# Designing a minibinder for a pyridoxamine 5'-phosphate oxidase family protein

A tryptophan on one of the target's helices is the landmark of this site. The target, a pyridoxamine 5'-phosphate oxidase family protein, surrounds it with nonpolar side chains, a stretch of sheet and a charged rim. The binder has 63 residues. Every structure and every effect on binding described here comes from computation, with no experiment behind it.

Target sequence: MKTIEEIREFANQNPTTWLSTSVGDQPHLRAMAMWFADESGFYFHTGTQKRLSVQLKNNPKVELGFFNPGDGMGSMQMVRVTGKIEQVKDESLREKLLEDRPWLHDVFKAFPDGELFIFRIAHGEAQYWDMSLNCREKDTPPIVF

Starting binder: GREEEIRAFAKRLLRKAKNPFEVLFYWADDFDEDDDEDSEPFQILKALKDLVFFNPPEIKEDK

Predicted complex (target, then binder):
Amino acid sequence: MKTIEEIREFANQNPTTWLSTSVGDQPHLRAMAMWFADESGFYFHTGTQKRLSVQLKNNPKVELGFFNPGDGMGSMQMVRVTGKIEQVKDESLREKLLEDRPWLHDVFKAFPDGELFIFRIAHGEAQYWDMSLNCREKDTPPIVF
Amino acid sequence: GREEEIRAFAKRLLRKAKNPFEVLFYWADDFDEDDDEDSEPFQILKALKDLVFFNPPEIKEDK
């Protein structure tokens, strides 16, 4: 049995994630380096000059995929998270991001037409899977958070 | 030259990152419009790819 806290811990340990968006009925997908996850959400950033920011503004519904291949002895683990993004405008979080990822200063200085766009998934559903749950997915309801 | 400046910029980003993939994935996600192979964003991506996978600026000798 997994709790949402264990899901967040898994995400923090496997922060490379695939984030999907939709343009109409067409899904789009890219790999991203998640910033962090805690009880307030799963946190990301992009730039306003990126296609991702435009897609999120037009449709904030996303799915995240986190994956750990394990050691090949049936220890593979997957987490999927669905939800709606919210823009994060908190100045203290913006300062923390620039402290954690100071290369962002250089990016926006070099490309001043773009701005930092911070977003999070604060509420949604999470689904955990490993081989012990194989063929039992219908008996494992998503975790609402 | 311009090429040298682009490579220095890419090195600076990687030097300031805790994990090269936080920079690489940011850059690999598409900029809005005009994927010109001669554009600065594309040249920076090429430099990052080379520095991360082929010619890292520093290689530790002990394992």

Each variant makes several swaps in the parent, the best binder so far, and is compared with it.

## The acidic loop and the nonpolar face

What does F31M+D32E do in the loop after helix 2? Binder Phe31 has no lasting target contact, while Asp32 rests against target Arg51.

Result: The prediction is essentially unchanged, and the parent stays. Glu32 forms a salt bridge with Arg51, and Met31 remains out of contact. Another ion pair at the rim may be worth little because water competes for both charges.

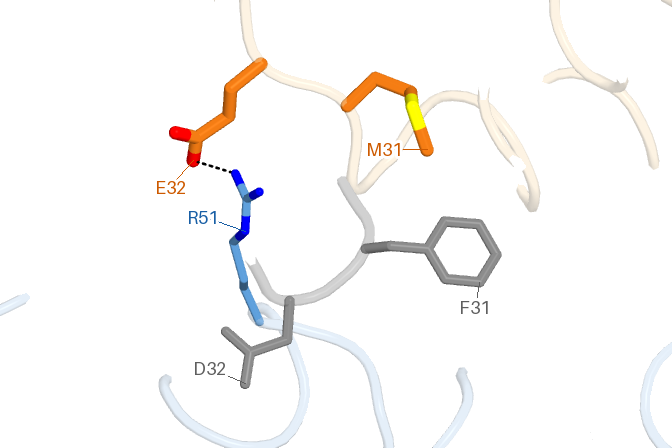
D32E+F31M near target Arg51, with the old binder laid onto the new pose; old side chains are gray, new ones orange and target residues blue. Dashes in these pictures mark polar contacts in a single prediction; only those that persist from model to model count as bonds in the text.

How does L13R+V23F+F25Y+W27Y fare? Binder Leu13 touches target Trp103, Asp106 and Val107, and Val23 also meets Trp103. Binder Phe25 lies on target Thr16, Ala31 and Met32, and Trp27 on Val107 and Phe111.

Result: It comes out far behind in the prediction, with no reliable placement. Bringing a charge, hydroxyls and extra bulk into a nonpolar face could explain this, though no swap can be singled out.

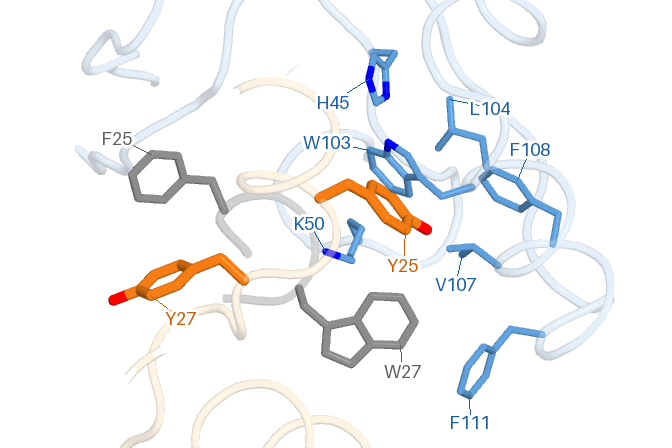
F25Y+W27Y laid onto the parent's pose, with target residues including Trp103, Val107 and Phe111.

## Helix 1 and its neighbors

What happens with R12F+P41E? Binder Arg12 makes a salt bridge to target Asp106, and Pro41, in helix 3, sits against target Phe111.

Result: The computed effect is about neutral, so the parent is kept. Phe12 still touches Asp106, without the charge pairing, and Glu41 still touches Phe111. Both positions seem tolerant, although new salt bridges to target Lys50 and Arg51 might mask a loss.

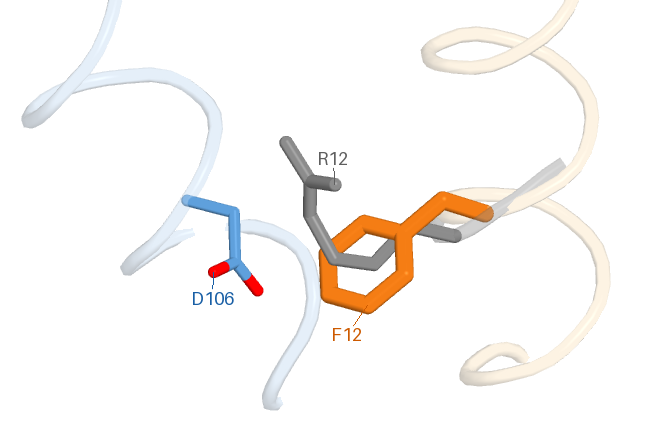
R12F beside target Asp106.

What about L13F+E33Q+D35E+P41V? Binder Leu13 lies across target Trp103, Asp106 and Val107, and Pro41 meets Phe111. In the binder's loop, Glu33 grazes target Arg51 and Asp35 has no regular partner.

Result: The combination is computed to be strongly unfavorable. Phe13, Gln33 and Val41 keep their predecessors' partners, and Glu35 finds none, so the contacts do not explain the drop.

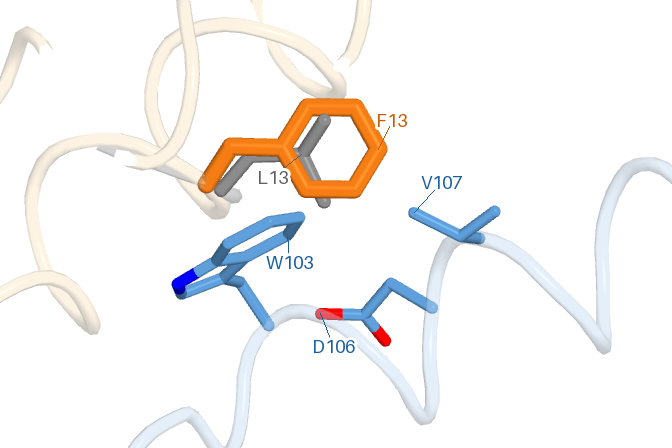
L13F with target Trp103, Asp106 and Val107.

Where does A17F+E22L lead? Binder Ala17, just past helix 1, only brushes target Trp103. Binder Glu22 hydrogen-bonds to that tryptophan and pairs with target Arg101.

Result: This variant falls far behind in the prediction, and its position on the target is uncertain. Glu22's polar bonds are no longer possible, but crowding near Trp103 by the new nonpolar side chains is also a plausible cause.

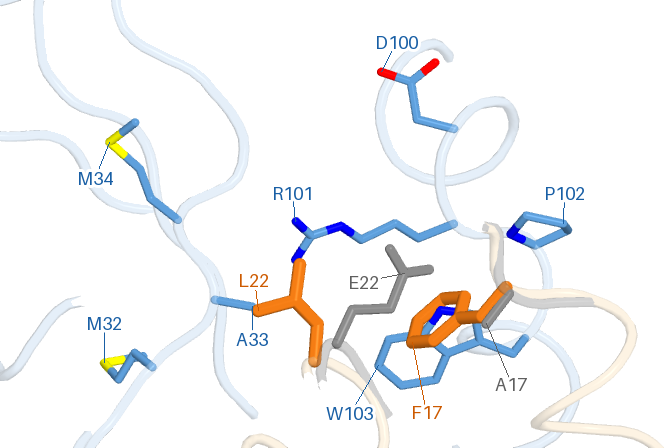
E22L+A17F laid onto the parent's pose, near target Met32, Ala33, Arg101 and Trp103.

What is the effect of F9Y+A17L? Binder Phe9 covers target Asp106, Ala110 and Phe111, while Ala17 is just within reach of Trp103.

Result: It is computed to be highly unfavorable. The binder shifts: Leu17 settles on target Trp103, Tyr9 keeps only a glancing contact with Asp106, and binder Leu13 leaves target Asp106 and Val107. The Arg12 salt bridge also breaks. Either larger side chain could be pushing helix 1 out of place.

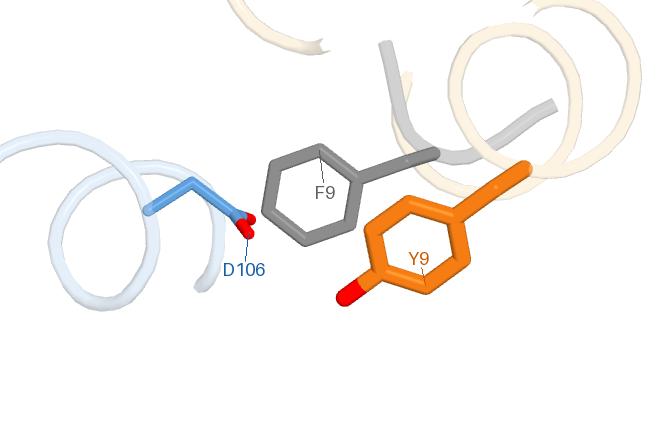
F9Y near target Asp106, with the old binder laid onto the new pose.

How does F9W+V23A+D29N+D35Y compare? Binder Phe9 spans target Asp106, Ala110 and Phe111, and Val23 touches Trp103. Binder Asp29 pairs with target Arg30 and makes a backbone hydrogen bond with Lys50, while Asp35 is unengaged.

Result: The prediction puts it well behind the parent. Trp9 retains only Asp106, and binder Leu13 again loses target Asp106 and Val107. Ala23 still meets Trp103, Asn29 trades its salt bridge for a hydrogen bond to target Ala31's backbone, and Tyr35 stays free. A poorly seated helix 1 is one likely contributor.

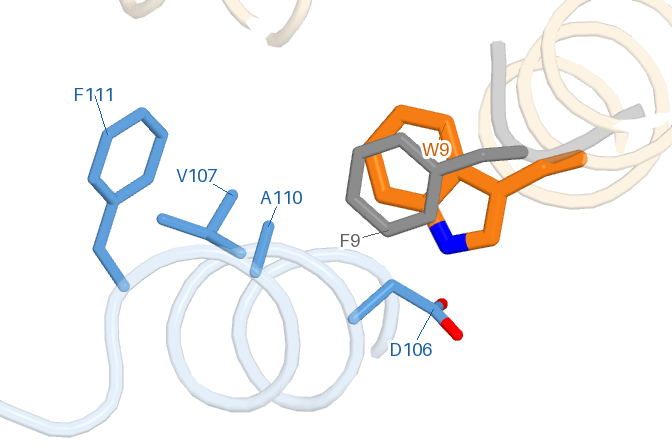
F9W with target Asp106, Val107, Ala110 and Phe111.

## Helix 2 and the target's sheet

What follows from E22S+F25W+Y26R+E33R? Binder Glu22 bonds to target Arg101 and Trp103, and Phe25 lies on Thr16, Ala31 and Met32. Binder Tyr26 reaches among target Thr46, Lys50, Trp103 and Val107, and Glu33 skims Arg51.

Result: The set is computed to be very unfavorable, and no dependable pose emerges. Arg26 would put a positive charge among nonpolar groups and close to target Lys50, a likely mismatch, but the other swaps may share the blame.

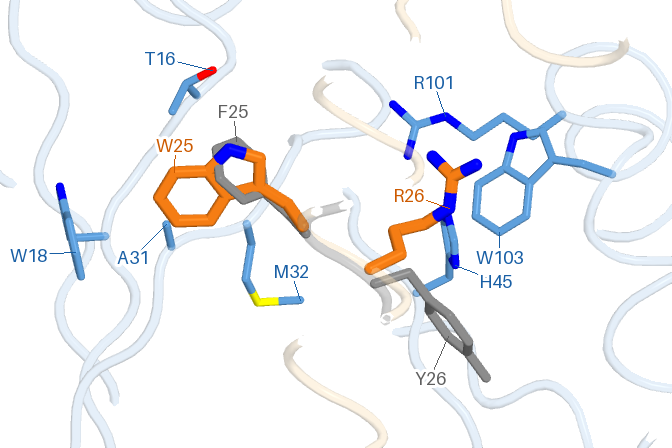
Y26R+F25W laid onto the parent's pose, with target residues including Thr16, Met32, His45 and Trp103.

What does E22A+D29E change? Binder Glu22 has its bonds to target Arg101 and Trp103. Binder Asp29 has a salt bridge to target Arg30 and a backbone bond to Lys50.

Result: The pair comes out ahead in the prediction and becomes the parent. Ala22 only lightly touches target Ala33, Arg101 and Trp103. Glu29 lies along target Arg30 and Lys50, pairs with Lys50 and hydrogen-bonds to Thr46, while binder Asp35 gains a salt bridge to Arg51. Glutamate's extra carbon may place the charge better, though the swaps are not tested apart. Glu22's bonds appear dispensable in this setting.

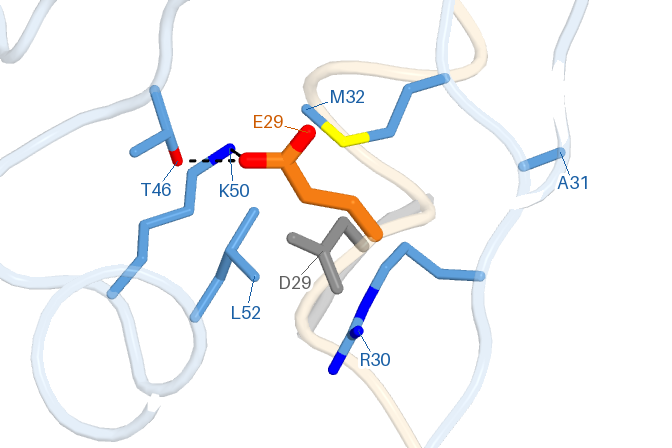
D29E among target Arg30, Thr46, Lys50 and Leu52.

How does the new parent take K16Y+A17W+Y26L+D32W? Binder Lys16 lies on target Trp103 and pairs with Asp106, and Ala17 grazes Trp103. Binder Tyr26 now also touches target His45 alongside its earlier partners, and Asp32 pairs with Arg51.

Result: It lands far behind in the prediction, without a trustworthy binding pose. Two salt bridges become impossible, bulk is added beside Trp103, and leucine may underfill the space at 26. Any of these could matter.

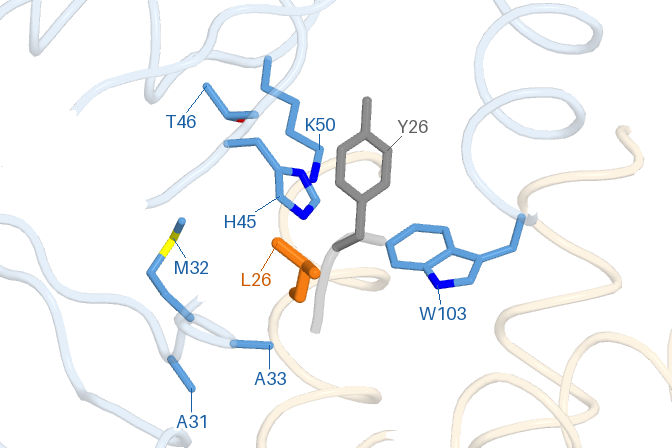
Y26L with target residues including His45, Thr46, Lys50 and Trp103.

## Around target Trp103, Asp106 and Lys50

What comes of L13Q+K16N+E29Y+D35P? Binder Leu13 and Lys16 both contact target Trp103 and Asp106, with Leu13 also on Val107. Binder Glu29 bonds to target Thr46 and Lys50, and Asp35 pairs with Arg51.

Result: These swaps are computed to be strongly unfavorable. Gln13 hydrogen-bonds to Trp103's backbone but leaves Asp106 and Val107, and Asn16 touches target Pro102 and Trp103. Tyr29 rests on target Arg30 and Ala31, and Pro35 loses contact. The new contacts probably cannot replace the lost salt bridges and nonpolar packing.

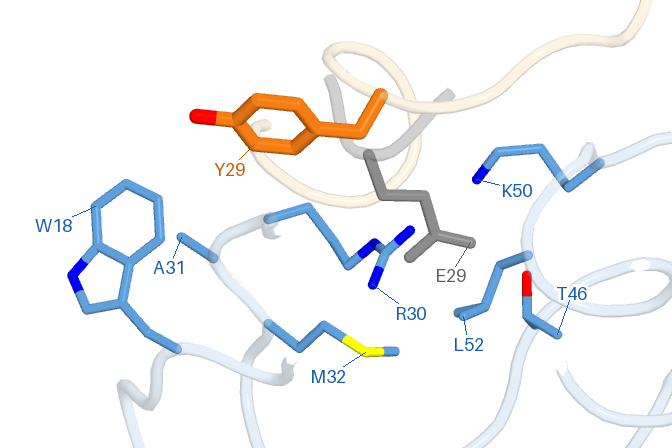
E29Y near target Arg30, Ala31, Thr46 and Lys50.

What about F9Y+K16M? Binder Phe9 sits on the target helix around Ala110, and Lys16 lies over target Trp103 while pairing with Asp106.

Result: This variant trails far behind in the prediction. Tyr9 touches Ala110 and hydrogen-bonds to Asp106's backbone. Met16 contacts target Pro102, Trp103 and Asp106 but cannot form a salt bridge. Binder Leu13 slips off target Asp106 and Val107, as in both earlier variants that enlarge position 9, suggesting that extra bulk there disturbs the helix.

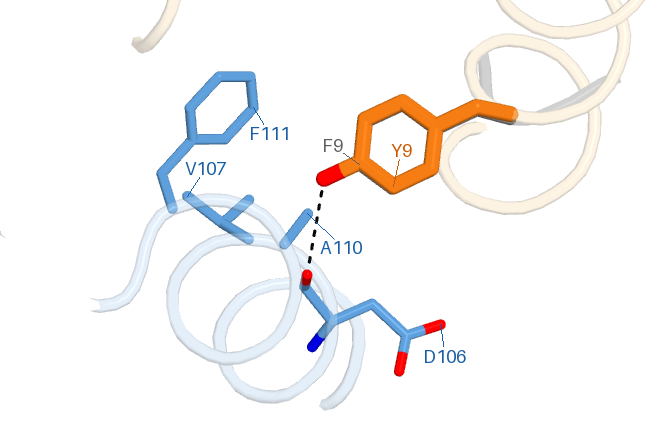
F9Y beside target Asp106, Val107, Ala110 and Phe111.

## The aromatic patch and its edges

What does Y26F+W27F+F31P+E40L do? Binder Tyr26 sits among target His45, Thr46, Lys50, Trp103 and Val107, and Trp27 touches Val107 and Phe111. Binder Phe31 has no stable partner, and Glu40 only grazes target Phe111.

Result: The combination is computed to be favorable and is carried forward as the parent. Phe26 keeps tyrosine's partners and adds target Leu104 and Phe108, so the pocket may prefer a ring without a hydroxyl. Phe27 keeps Val107 and Phe111, and Leu40 lies against Phe111, which binder Phe9 no longer touches. Pro31 brushes target Leu29 and Arg51, and may shape the loop so that binder Asp30 can make its new hydrogen bond to target Leu52's backbone. The credit belongs to the set.

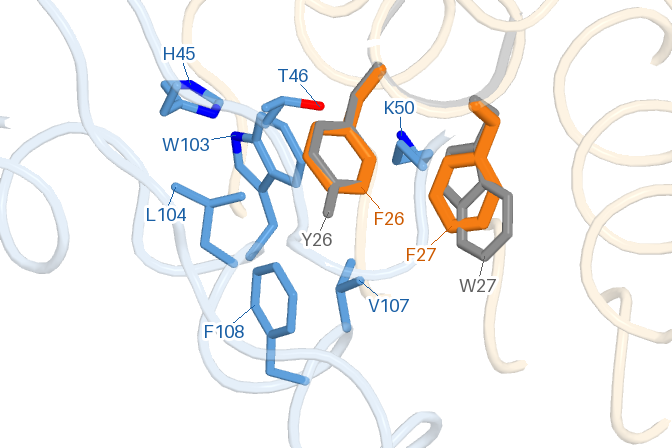
Y26F+W27F with target residues including His45, Trp103, Leu104, Val107 and Phe108.

How does F9L+F25E+F26M+D35A fare? Binder Phe9 touches target Asp106 and Ala110, Phe25 covers Thr16, Ala31 and Met32, and Phe26 fills the pocket beside Trp103. Binder Asp35 is only loosely near target Arg51.

Result: It comes out far behind in the prediction, and the model cannot place it with confidence. Removing three rings, with a charge replacing one on the target's sheet, probably costs too much nonpolar contact.

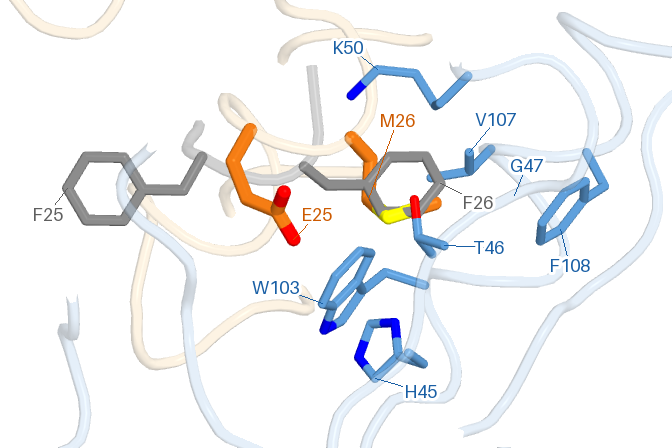
F26M+F25E near target residues including His45, Thr46, Trp103 and Phe108.

What is the effect of D32E+P41A? Binder Asp32 leans on target Arg51 and forms a salt bridge with it, and Pro41 touches target Phe111.

Result: The variant is about level in the prediction and is not adopted. Glu32 keeps the salt bridge and Ala41 keeps the Phe111 contact, so each seems an adequate substitute.

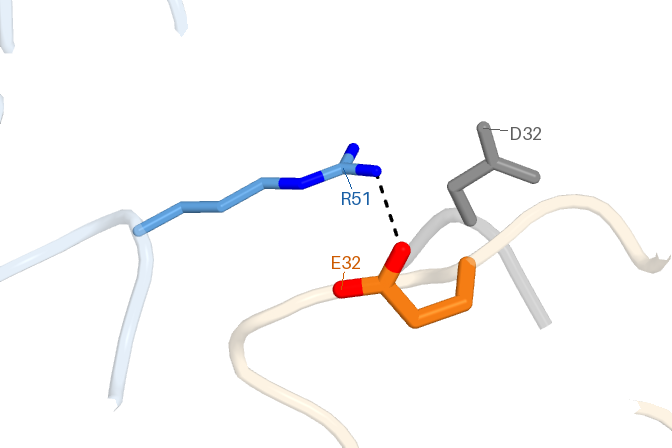
D32E beside target Arg51.

And F25L+D32E? Binder Phe25 lies on target Thr16, Ala31 and Met32, and Asp32 again starts paired with Arg51.

Result: No clear change is computed, and the parent stands. Leu25 covers target Ala31, Met32 and Ala33, while Glu32 hardly reaches Arg51. Since D32E also appears in two other neutral variants, leucine probably serves about as well as phenylalanine on this nonpolar patch.

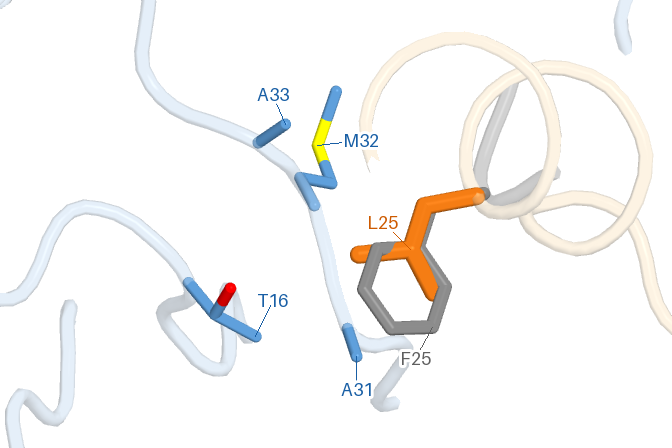
F25L over target Thr16, Ala31, Met32 and Ala33.

What happens with A17E+V23I? Binder Ala17 skims target Trp103, and Val23 rests against the same residue.

Result: The pair is computed to be unfavorable. Glu17 gains a salt bridge to target Arg101 and a hydrogen bond to Trp103, and Ile23 still touches Trp103. However, binder Phe26 loses target His45 and Leu104. Extra bulk around the tryptophan may ease Phe26 out of its pocket, outweighing the new bonds.

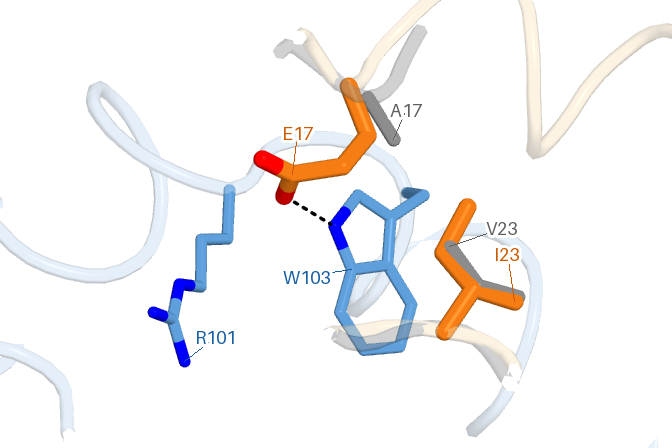
A17E+V23I near target Arg101 and Trp103.

## The whole interface

The best design overall carries E22A+Y26F+W27F+D29E+F31P+E40L. It comes out ahead of the starting binder in the prediction, with a confidently modelled interface.

Its sequence: GREEEIRAFAKRLLRKAKNPFAVLFFFAEDPDEDDDEDSLPFQILKALKDLVFFNPPEIKEDK

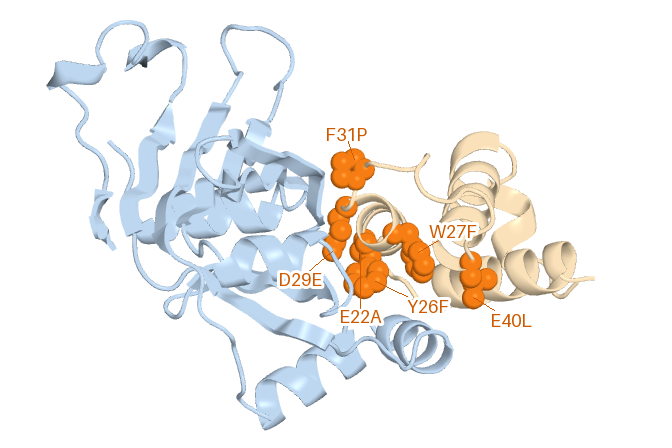
The final complex, with the target pale blue, the binder pale orange and side chains that differ from the start as orange spheres.

What does this target want from a binder? The predictions favor a close-fitting nonpolar core. Binder Phe26 occupies the pocket lined by target Trp103, Leu104, Val107 and Phe108, with Phe27 alongside and phenylalanine or leucine at 25 on the sheet. Binder Phe9, Leu13 and Val23 follow the Trp103 helix, while Leu40 and Ile44 cover target Phe111.

Around that core, the favored design matches charges: binder Lys16 with target Asp106, Glu29 with target Lys50 and Thr46, and the acidic loop at Asp30 and Asp32 with target Arg51. Binder position 12 appears tolerant, 41 accepts alanine or glutamate, and 32 takes either acid.

The predictions argue against enlarging binder positions 9, 17 and 23, replacing Leu13 or Lys16, putting a charge at 25, or giving up the ring at 26. These warnings rest on combined swaps, but together they suggest keeping the core well seated before adding polar bonds at its edge.